The starting design is a nanobody set against the KorC repressor protein of Halopseudomonas xinjiangensis. Its poses, and every effect on binding described here, are inferred by computation rather than observed.

Target: MEIPPPYTPKQAYVPTVSLLPYDGGWQAPDREAVRAVLTKAKLDPRLASDFLGVSRKEVNRWTTGEGDVPFACWALLCWRAGVGFTEVWW

Starting nanobody: EVQLVESGGGLVRAGGSLRLSCAASLRSSGIRILNAGWFRQDPGKEREFVAAIRMKSDRTSYPDSVKGRFTISKDNARNAVYLQMNNLKPEDTAVYYCAVKVYNKDRDPIPTYWGQGTQVTVSS

Structure prediction before any mutation:
């Protein structure tokens, strides 16, 4: 059994599984992680819709948990927020 | 959290085939196997990568030494991973280990679990 990493430095939690490559086991984050990344990126839903080229309604669906954020949108949000992705494991 | 049991090893003549199985027992809800792989090791040497499969995409990878001869596969319903080994050579003799990388939503690292190993011996 491997020892877990020493810490997660974020105030708001972004699950490691949401920072994997799409084919490496990526899972869309929950609404709390979406909200945390938006806050870190300094985006409200309107600014996020402009940044991503999607409707504000769609962004609001992610922040309320009514829909999963697509991988590409999530990757761009993480890039804007300075949240790095994890390398593929094997 | 995860127990792995390999089976299917044994003694086979060069040119023969064996199929290894790795059965995973998941002890908690919310556990997902993300990646699975097979490794092999001779005594006194470092463990060598043999095959891997990404459970979501079915993308596989192999080193040149086994490519075209070995095939990794999975059965999601049985939580099992397999290694089909064809055209076996004496240099394939080793203890074979399966390994999985596991996500558990209640514990957010992605640990690796290893099986106990199964011996494969290829005679000339």
């Amino acid at each position: 059994m491997e020892i877990p990493p020493p810490y997660t430095p974020k105030q708001a939690y972004v699950p490691t599984v949401s920072l994997l490559p799409y084919d490496g086991g990526w899972q869309a984050p929950d609404r709390e992680a979406v909200r945390a990344v938006l806050t870190k990126a300094k985006l409200d839903p309107r600014l996020a819709s402009d940044f991503l080229g999607v409707s504000r309604k769609e962004v609001n669906r992610w922040t309320t948990g009514e829909g999963d954020v697509p991988f590409a949108c999530w990757a761009l949000l993480c890039w804007r927020a300075g949240v790095g992705f994890t390398e593929v494991w094997w | 959290e995860v127990q792995l049991v390999e089976s299917g090893g044994g003694l086979v003549r060069a040119g023969g085939s064996l199929r290894l199985s790795c059965a995973a027992s998941l002890r908690s809800s919310g556990i997902r196997i993300l990646n699975a792989g097979w490794f092999r090791q001779d005594p006194g040497k470092e463990r060598e990568f043999v095959a891997a499969i990404r459970m979501k995409s079915d993308r596989t990878s192999y080193p040149d030494s086994v490519k075209g001869r070995f095939t990794i596969s999975k059965d999601n319903a049985r939580n099992a991973v397999y290694l089909q080994m064809n055209n076996l050579k004496p240099e394939d003799t080793a203890v074979y280990y399966c390994a999985v990388k596991v996500y558990n939503k209640d514990r957010d690292p992605i640990p690796t679990y290893w099986g106990q190993g199964t011996q494969v011996t290829v005679s000339s």

Numbering is sequential along each chain. The binder's N35, F39, A99, K101 and T112 gather around target W90, with N35 and K101 also reaching W89. In CDR2, R54 and R59 form salt bridges with target D23, while CDR3 lies along target Y13, P15, T16, V17 and L20. Each candidate makes swaps in the binder and is compared with the template, the best design so far.

In CDR1, L34 grazes target L20, G24 and G25; in CDR2, R54 pairs with target D23. Do L34F and R54E give the target a stronger partner?

Prediction: No, a weaker one, with no reliable pose. Glutamate may be repelled by D23, though the added ring could also matter.

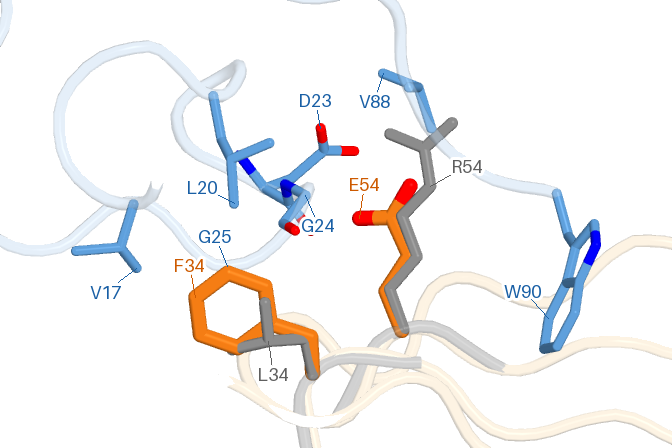
L34F and R54E overlaid on the earlier pose near target L20 and D23, with old side chains gray, new ones orange and target residues blue. These views use one predicted model apiece and draw its polar contacts as dashes; the description keeps to bonds found in a majority of the models.

R59 pairs with target D23, and Y103 in CDR3 rests on target V17. Would the binder bind better or worse after R59P and Y103F?

Prediction: Worse, apparently, and its placement is uncertain. Proline cannot make a salt bridge and constrains the backbone, perhaps a bigger loss than tyrosine's hydroxyl.

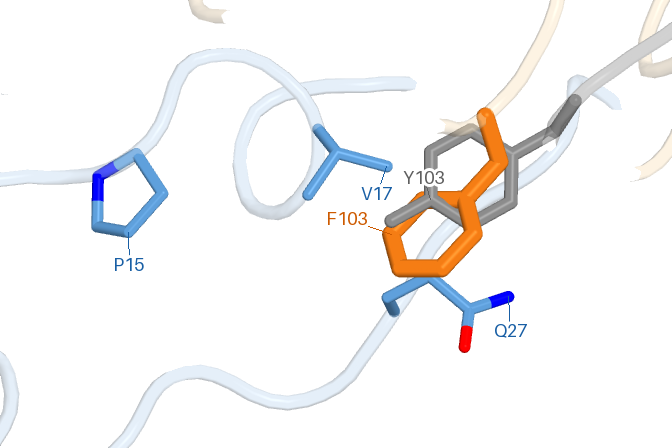
Y103F near target P15, V17 and Q27.

N35 in CDR1 lies against target W89 and W90, and R54 against target D23. With N35P and R54L, would you call the binder stronger or weaker?

Prediction: Stronger, and this becomes the template. P35 meets target V88 and W90, while L54 spans D23, V88 and W89. Binder R59 and S61 now reach W89, and K101 trades packing there for a hydrogen bond to its backbone. Nonpolar side chains probably suit this hydrophobic patch, though neither swap can claim sole credit.

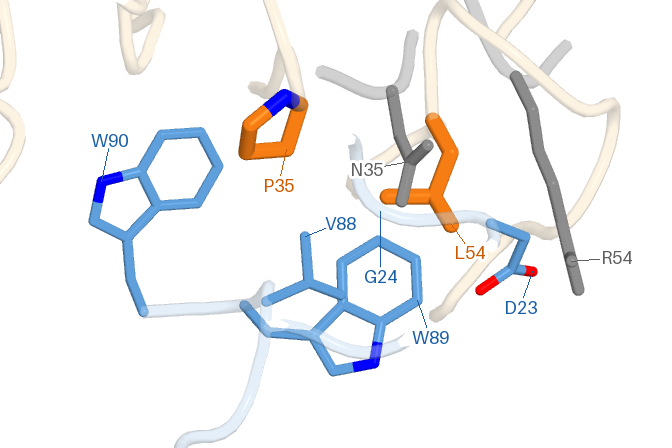
N35P and R54L beside target D23, V88, W89 and W90.

L34 skims target L20, G24 and G25, and R59 now contacts both target D23 and W89. Do L34Y and R59P improve recognition of the target?

Prediction: No, recognition worsens sharply, and no convincing pose emerges. Tyrosine may crowd the site while proline removes the salt bridge.

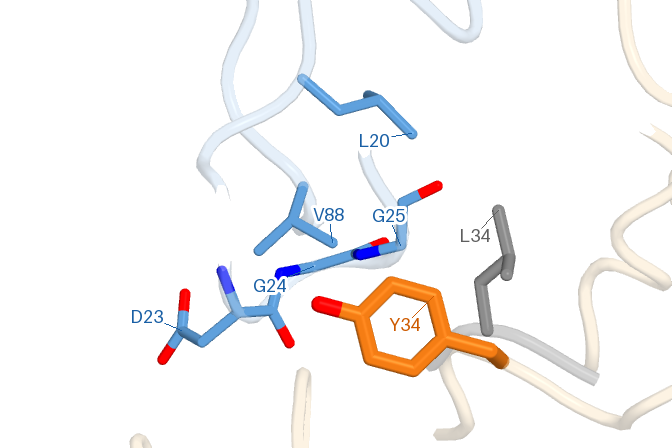
L34Y overlaid on the earlier pose near target L20, G24 and G25.

L54 covers target D23, V88 and W89. S57 in CDR2 hydrogen-bonds to target D23, and D108 in CDR3 to target T16. How would you tag L54I with S57R and D108T: better, worse or tie?

Prediction: Worse, by a wide margin, with no dependable placement. Changed branching, added bulk and a lost carboxylate are all plausible causes.

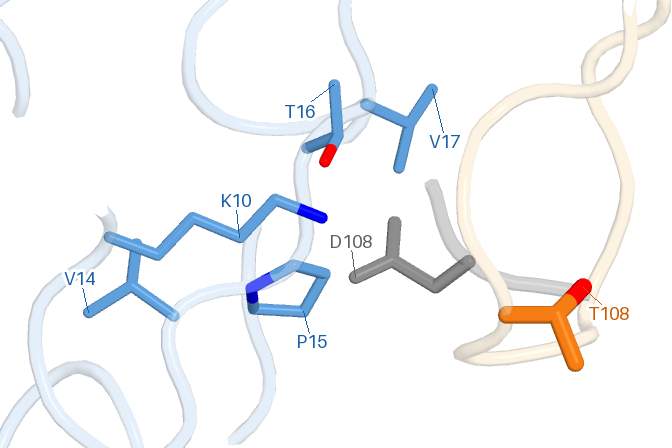
D108T overlaid on the earlier pose near target P15 and T16.

S61 in CDR2 sits against target W89, and D108 holds target T16 by side chain and backbone. Do S61R and D108S make a stronger partner?

Prediction: No, a much weaker one, whose position is unresolved. Arginine may be too large beside W89, and serine may not reproduce aspartate's hydrogen bonds.

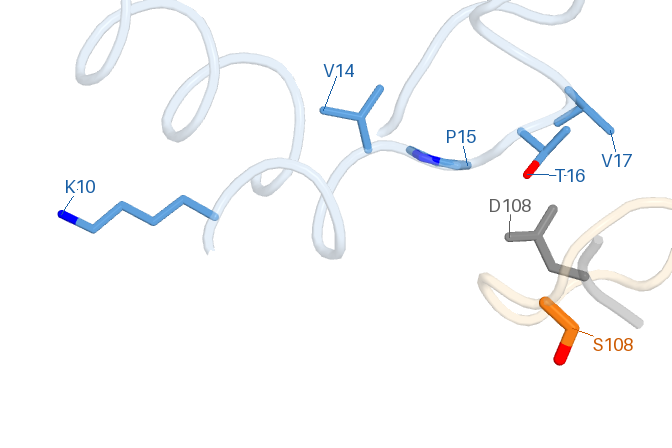
D108S near target P15, T16 and V17.

S61 touches target W89, while P109 in CDR3 only brushes target T16. Would binding be better or worse after S61G and P109F?

Prediction: Neither; it should be similar, so the template stays. G61 hardly reaches W89, and F109 finds no lasting contact. Binder S57, Y103 and T112 lose contacts with target D23, Q27 and W90 respectively, which suggests those are dispensable.

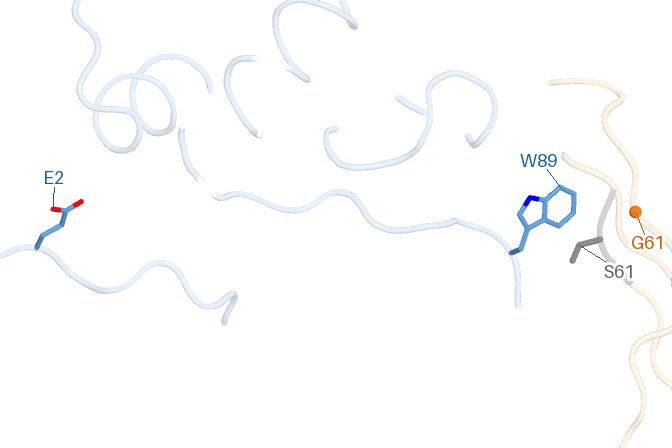
S61G near target E2 and W89.

R32 in CDR1 now only skirts target G25 and Q27, and P111 in CDR3 has no steady contact. Would R32M and P111I yield a stronger or weaker binder?

Prediction: Stronger, and both swaps join the template. M32 settles against target Q27, while I111 makes no stable contact. Binder K56 gains target G25, and K101 bonds to the backbone of target V88, although S57, Y103 and D108 each give up an interaction. Methionine's packing may help, or replacing proline may relax CDR3.

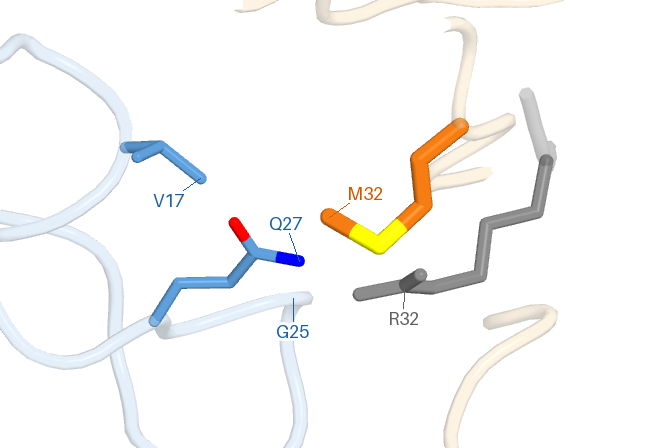
R32M near target V17, G25 and Q27.

A36 in CDR1 and T112 in CDR3 lightly touch target W90; R107 in CDR3 holds nothing steadily. Do A36L, R107Y and T112D improve recognition?

Prediction: No; recognition is about the same, and the template stands. D112 hydrogen-bonds to W90, but L36 and Y107 have no regular contact. Binder P35 gains target W89 and S57 gains D23, while K101 loses its bonds to the target backbone at V88 and W89. Gains and losses may cancel.

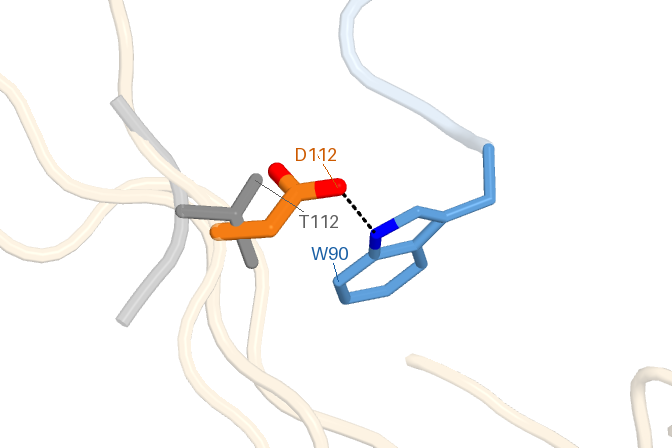
T112D beside target W90.

L54 lies on target D23 and W89, and I110 in CDR3 on target T16 and L20. Is L54E with I110N better, worse or a tie?

Prediction: Far worse, without a credible pose. Both swaps replace hydrophobic contacts with polar groups, and glutamate again risks repulsion from D23.

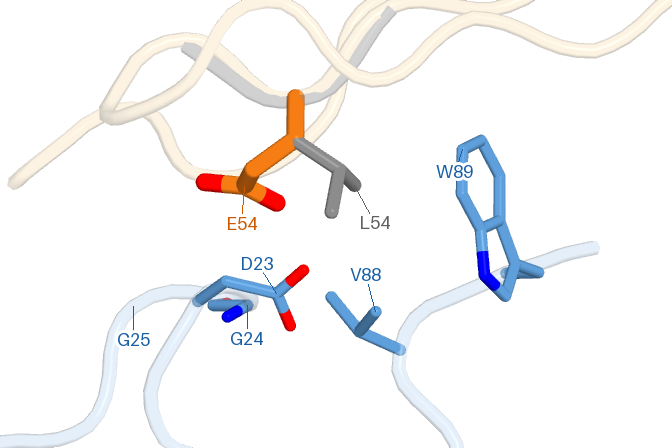
L54E overlaid on the earlier pose near target D23, V88 and W89.

I53 in CDR2 grazes target W89, and R59 bridges to target D23 while leaning on W89. Do I53R and R59I offer the target a stronger partner?

Prediction: No, a much weaker one. R53 remains marginal, I59 keeps W89 but loses D23, and binder K56 leaves target G25. The missing salt bridge is a likely cause, though the new charge at 53 may contribute.

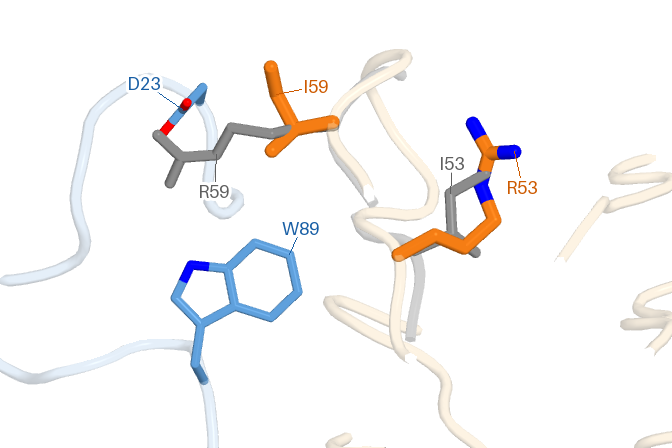
R59I and I53R near target D23 and W89.

G37 in CDR1 just reaches target W90, and L54 contacts target D23 and W89. Would G37W and L54K bind better or worse?

Prediction: Much worse, with no trustworthy placement. Tryptophan may not fit where glycine sits, overwhelming any attraction between lysine and D23.

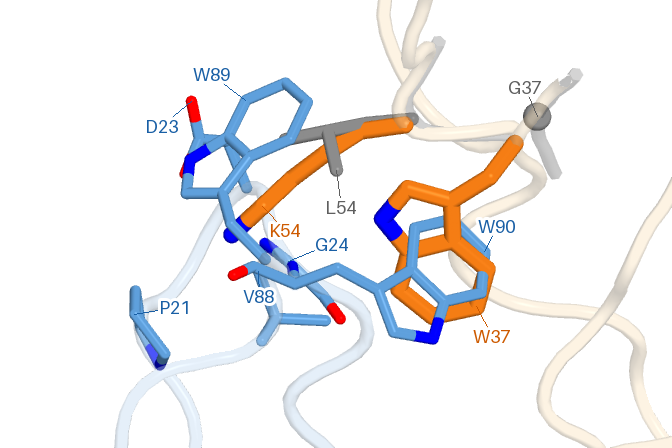
L54K and G37W overlaid on the earlier pose near target D23, W89 and W90.

S61 meets target W89, Y103 meets target V17, and D108 bonds to the backbone of target T16. Is the binder stronger or weaker with S61T, Y103K and D108E?

Prediction: Weaker. T61 keeps W89, but K103 merely brushes T16 and E108 loses its hold. Binder I110 also loses T16, and K101 its bond to target V88. CDR3 seems to loosen, so keeping the charge at 108 may not suffice.

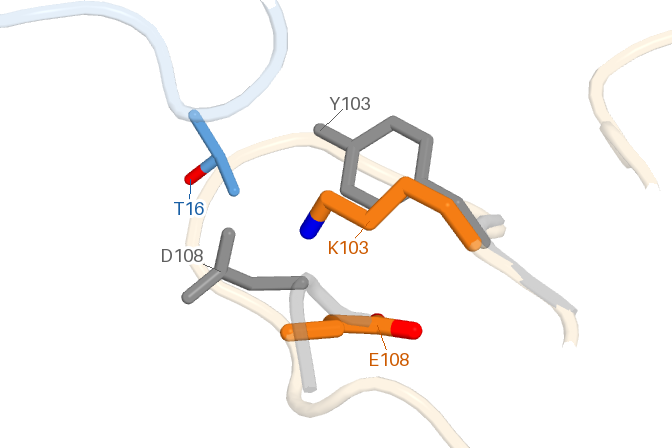
Y103K and D108E near target T16, with the old binder overlaid on the new pose.

L34 now rests on target L20, and S57 is at the fringe of target D23. Do L34F and S57D improve recognition?

Prediction: No, recognition falls steeply, and the pose is undetermined. Another acid beside D23 is probably unwelcome, and the ring may add strain.

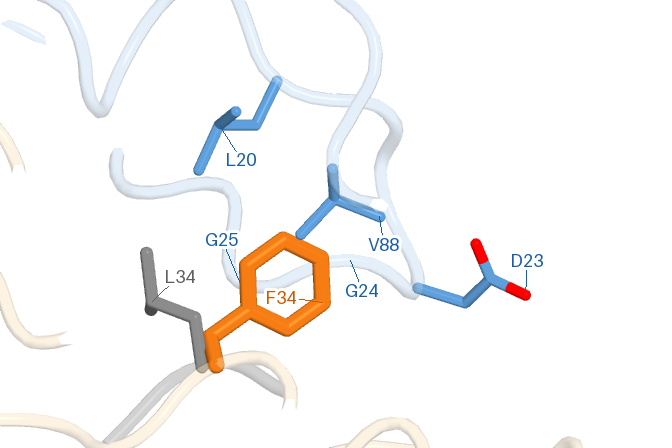
L34F overlaid on the earlier pose near target L20, G24 and G25.

I53 has only slight contact with target W89, while Y103 covers target V17. Which tag fits I53W with Y103Q: better, worse or tie?

Prediction: Worse, markedly, with no settled pose. The large indole may distort CDR2, and glutamine offers V17 no aromatic face.

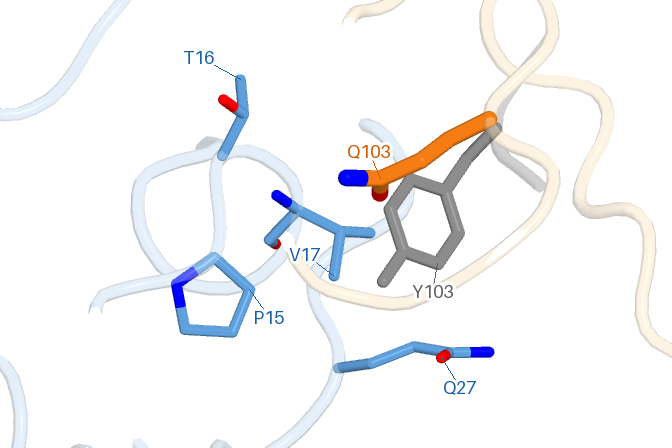
Y103Q overlaid on the earlier pose near target V17 and Q27.

G37 borders target W90, R59 engages target D23 and W89, and Y103 touches target V17. Do G37L, R59K and Y103N make a stronger partner?

Prediction: No, a far weaker one that cannot be placed with confidence. Lysine keeps the charge but lacks arginine's flat guanidinium; crowding at 37 or the lost ring could equally be responsible.

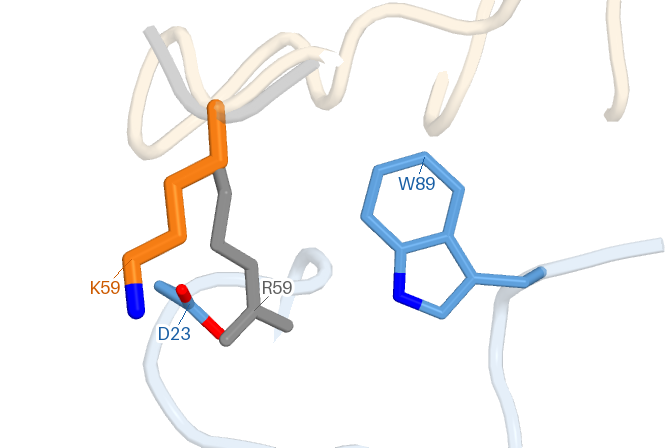
R59K overlaid on the earlier pose near target D23 and W89.

L34 sits on target L20, and Y103 on target V17. Would binding be better or worse after L34F and Y103S?

Prediction: Worse, it appears. F34 spreads over target L20, G24 and G25, but S103 scarcely reaches V17. The extra contact evidently does not compensate, and may itself be a poor fit.

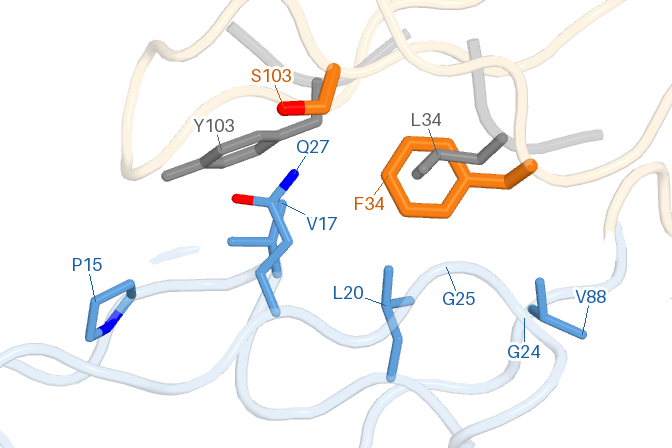
L34F and Y103S near target V17, L20, G24 and G25.

R107 and P109 have no persistent target contact, and T112 skims target W90. Would you call the binder stronger or weaker with R107Y, P109S and T112D?

Prediction: Much stronger, making it the template. D112 hydrogen-bonds to W90, and binder D108 settles onto target P15 and T16, while K101 loses its bonds to the target backbone. Y107 and S109 make no steady contact. R107Y and T112D only tied when combined with A36L, so either serine lets the loop sit better or L36 masked a benefit.

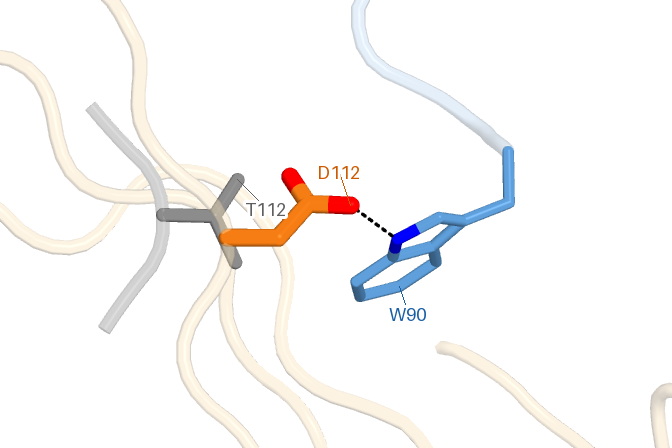
T112D next to target W90.

The best design overall carries R32M, N35P, R54L, R107Y, P109S, P111I and T112D. It is predicted to bind far better than the start, with moderate confidence in its interface.

Final nanobody: EVQLVESGGGLVRAGGSLRLSCAASLRSSGIMILPAGWFRQDPGKEREFVAAILMKSDRTSYPDSVKGRFTISKDNARNAVYLQMNNLKPEDTAVYYCAVKVYNKDYDSIIDYWGQGTQVTVSS

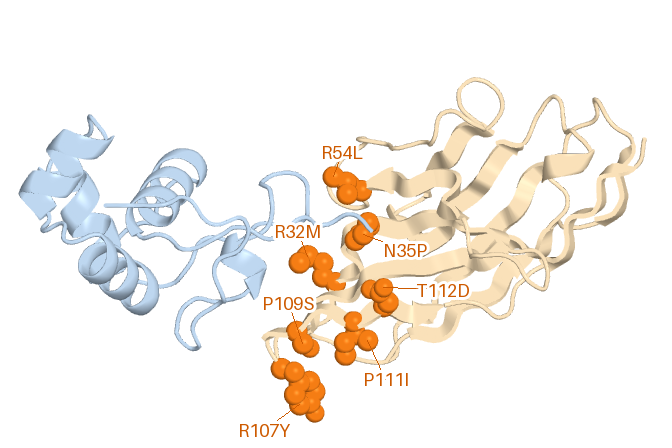
The whole final complex, target pale blue and binder pale orange, with side chains that differ from the start as orange spheres.

So what does this target want? The predictions favor nonpolar cover for target V88, W89 and W90, supplied by binder P35, F39, A52, L54 and A99, with D112 as a hydrogen-bond partner for W90. They favor arginine at binder 59, reaching both target D23 and W89. On the other flank, they favor binder L34 on target L20, Y103 on V17, and D108 and I110 on T16.

They disfavor acids near target D23, charge in place of binder L54, bulky residues at binder 34, 37 and 53, and replacing R59, Y103 or D108, even conservatively. Since every swap comes with others, these preferences are inferences from combinations.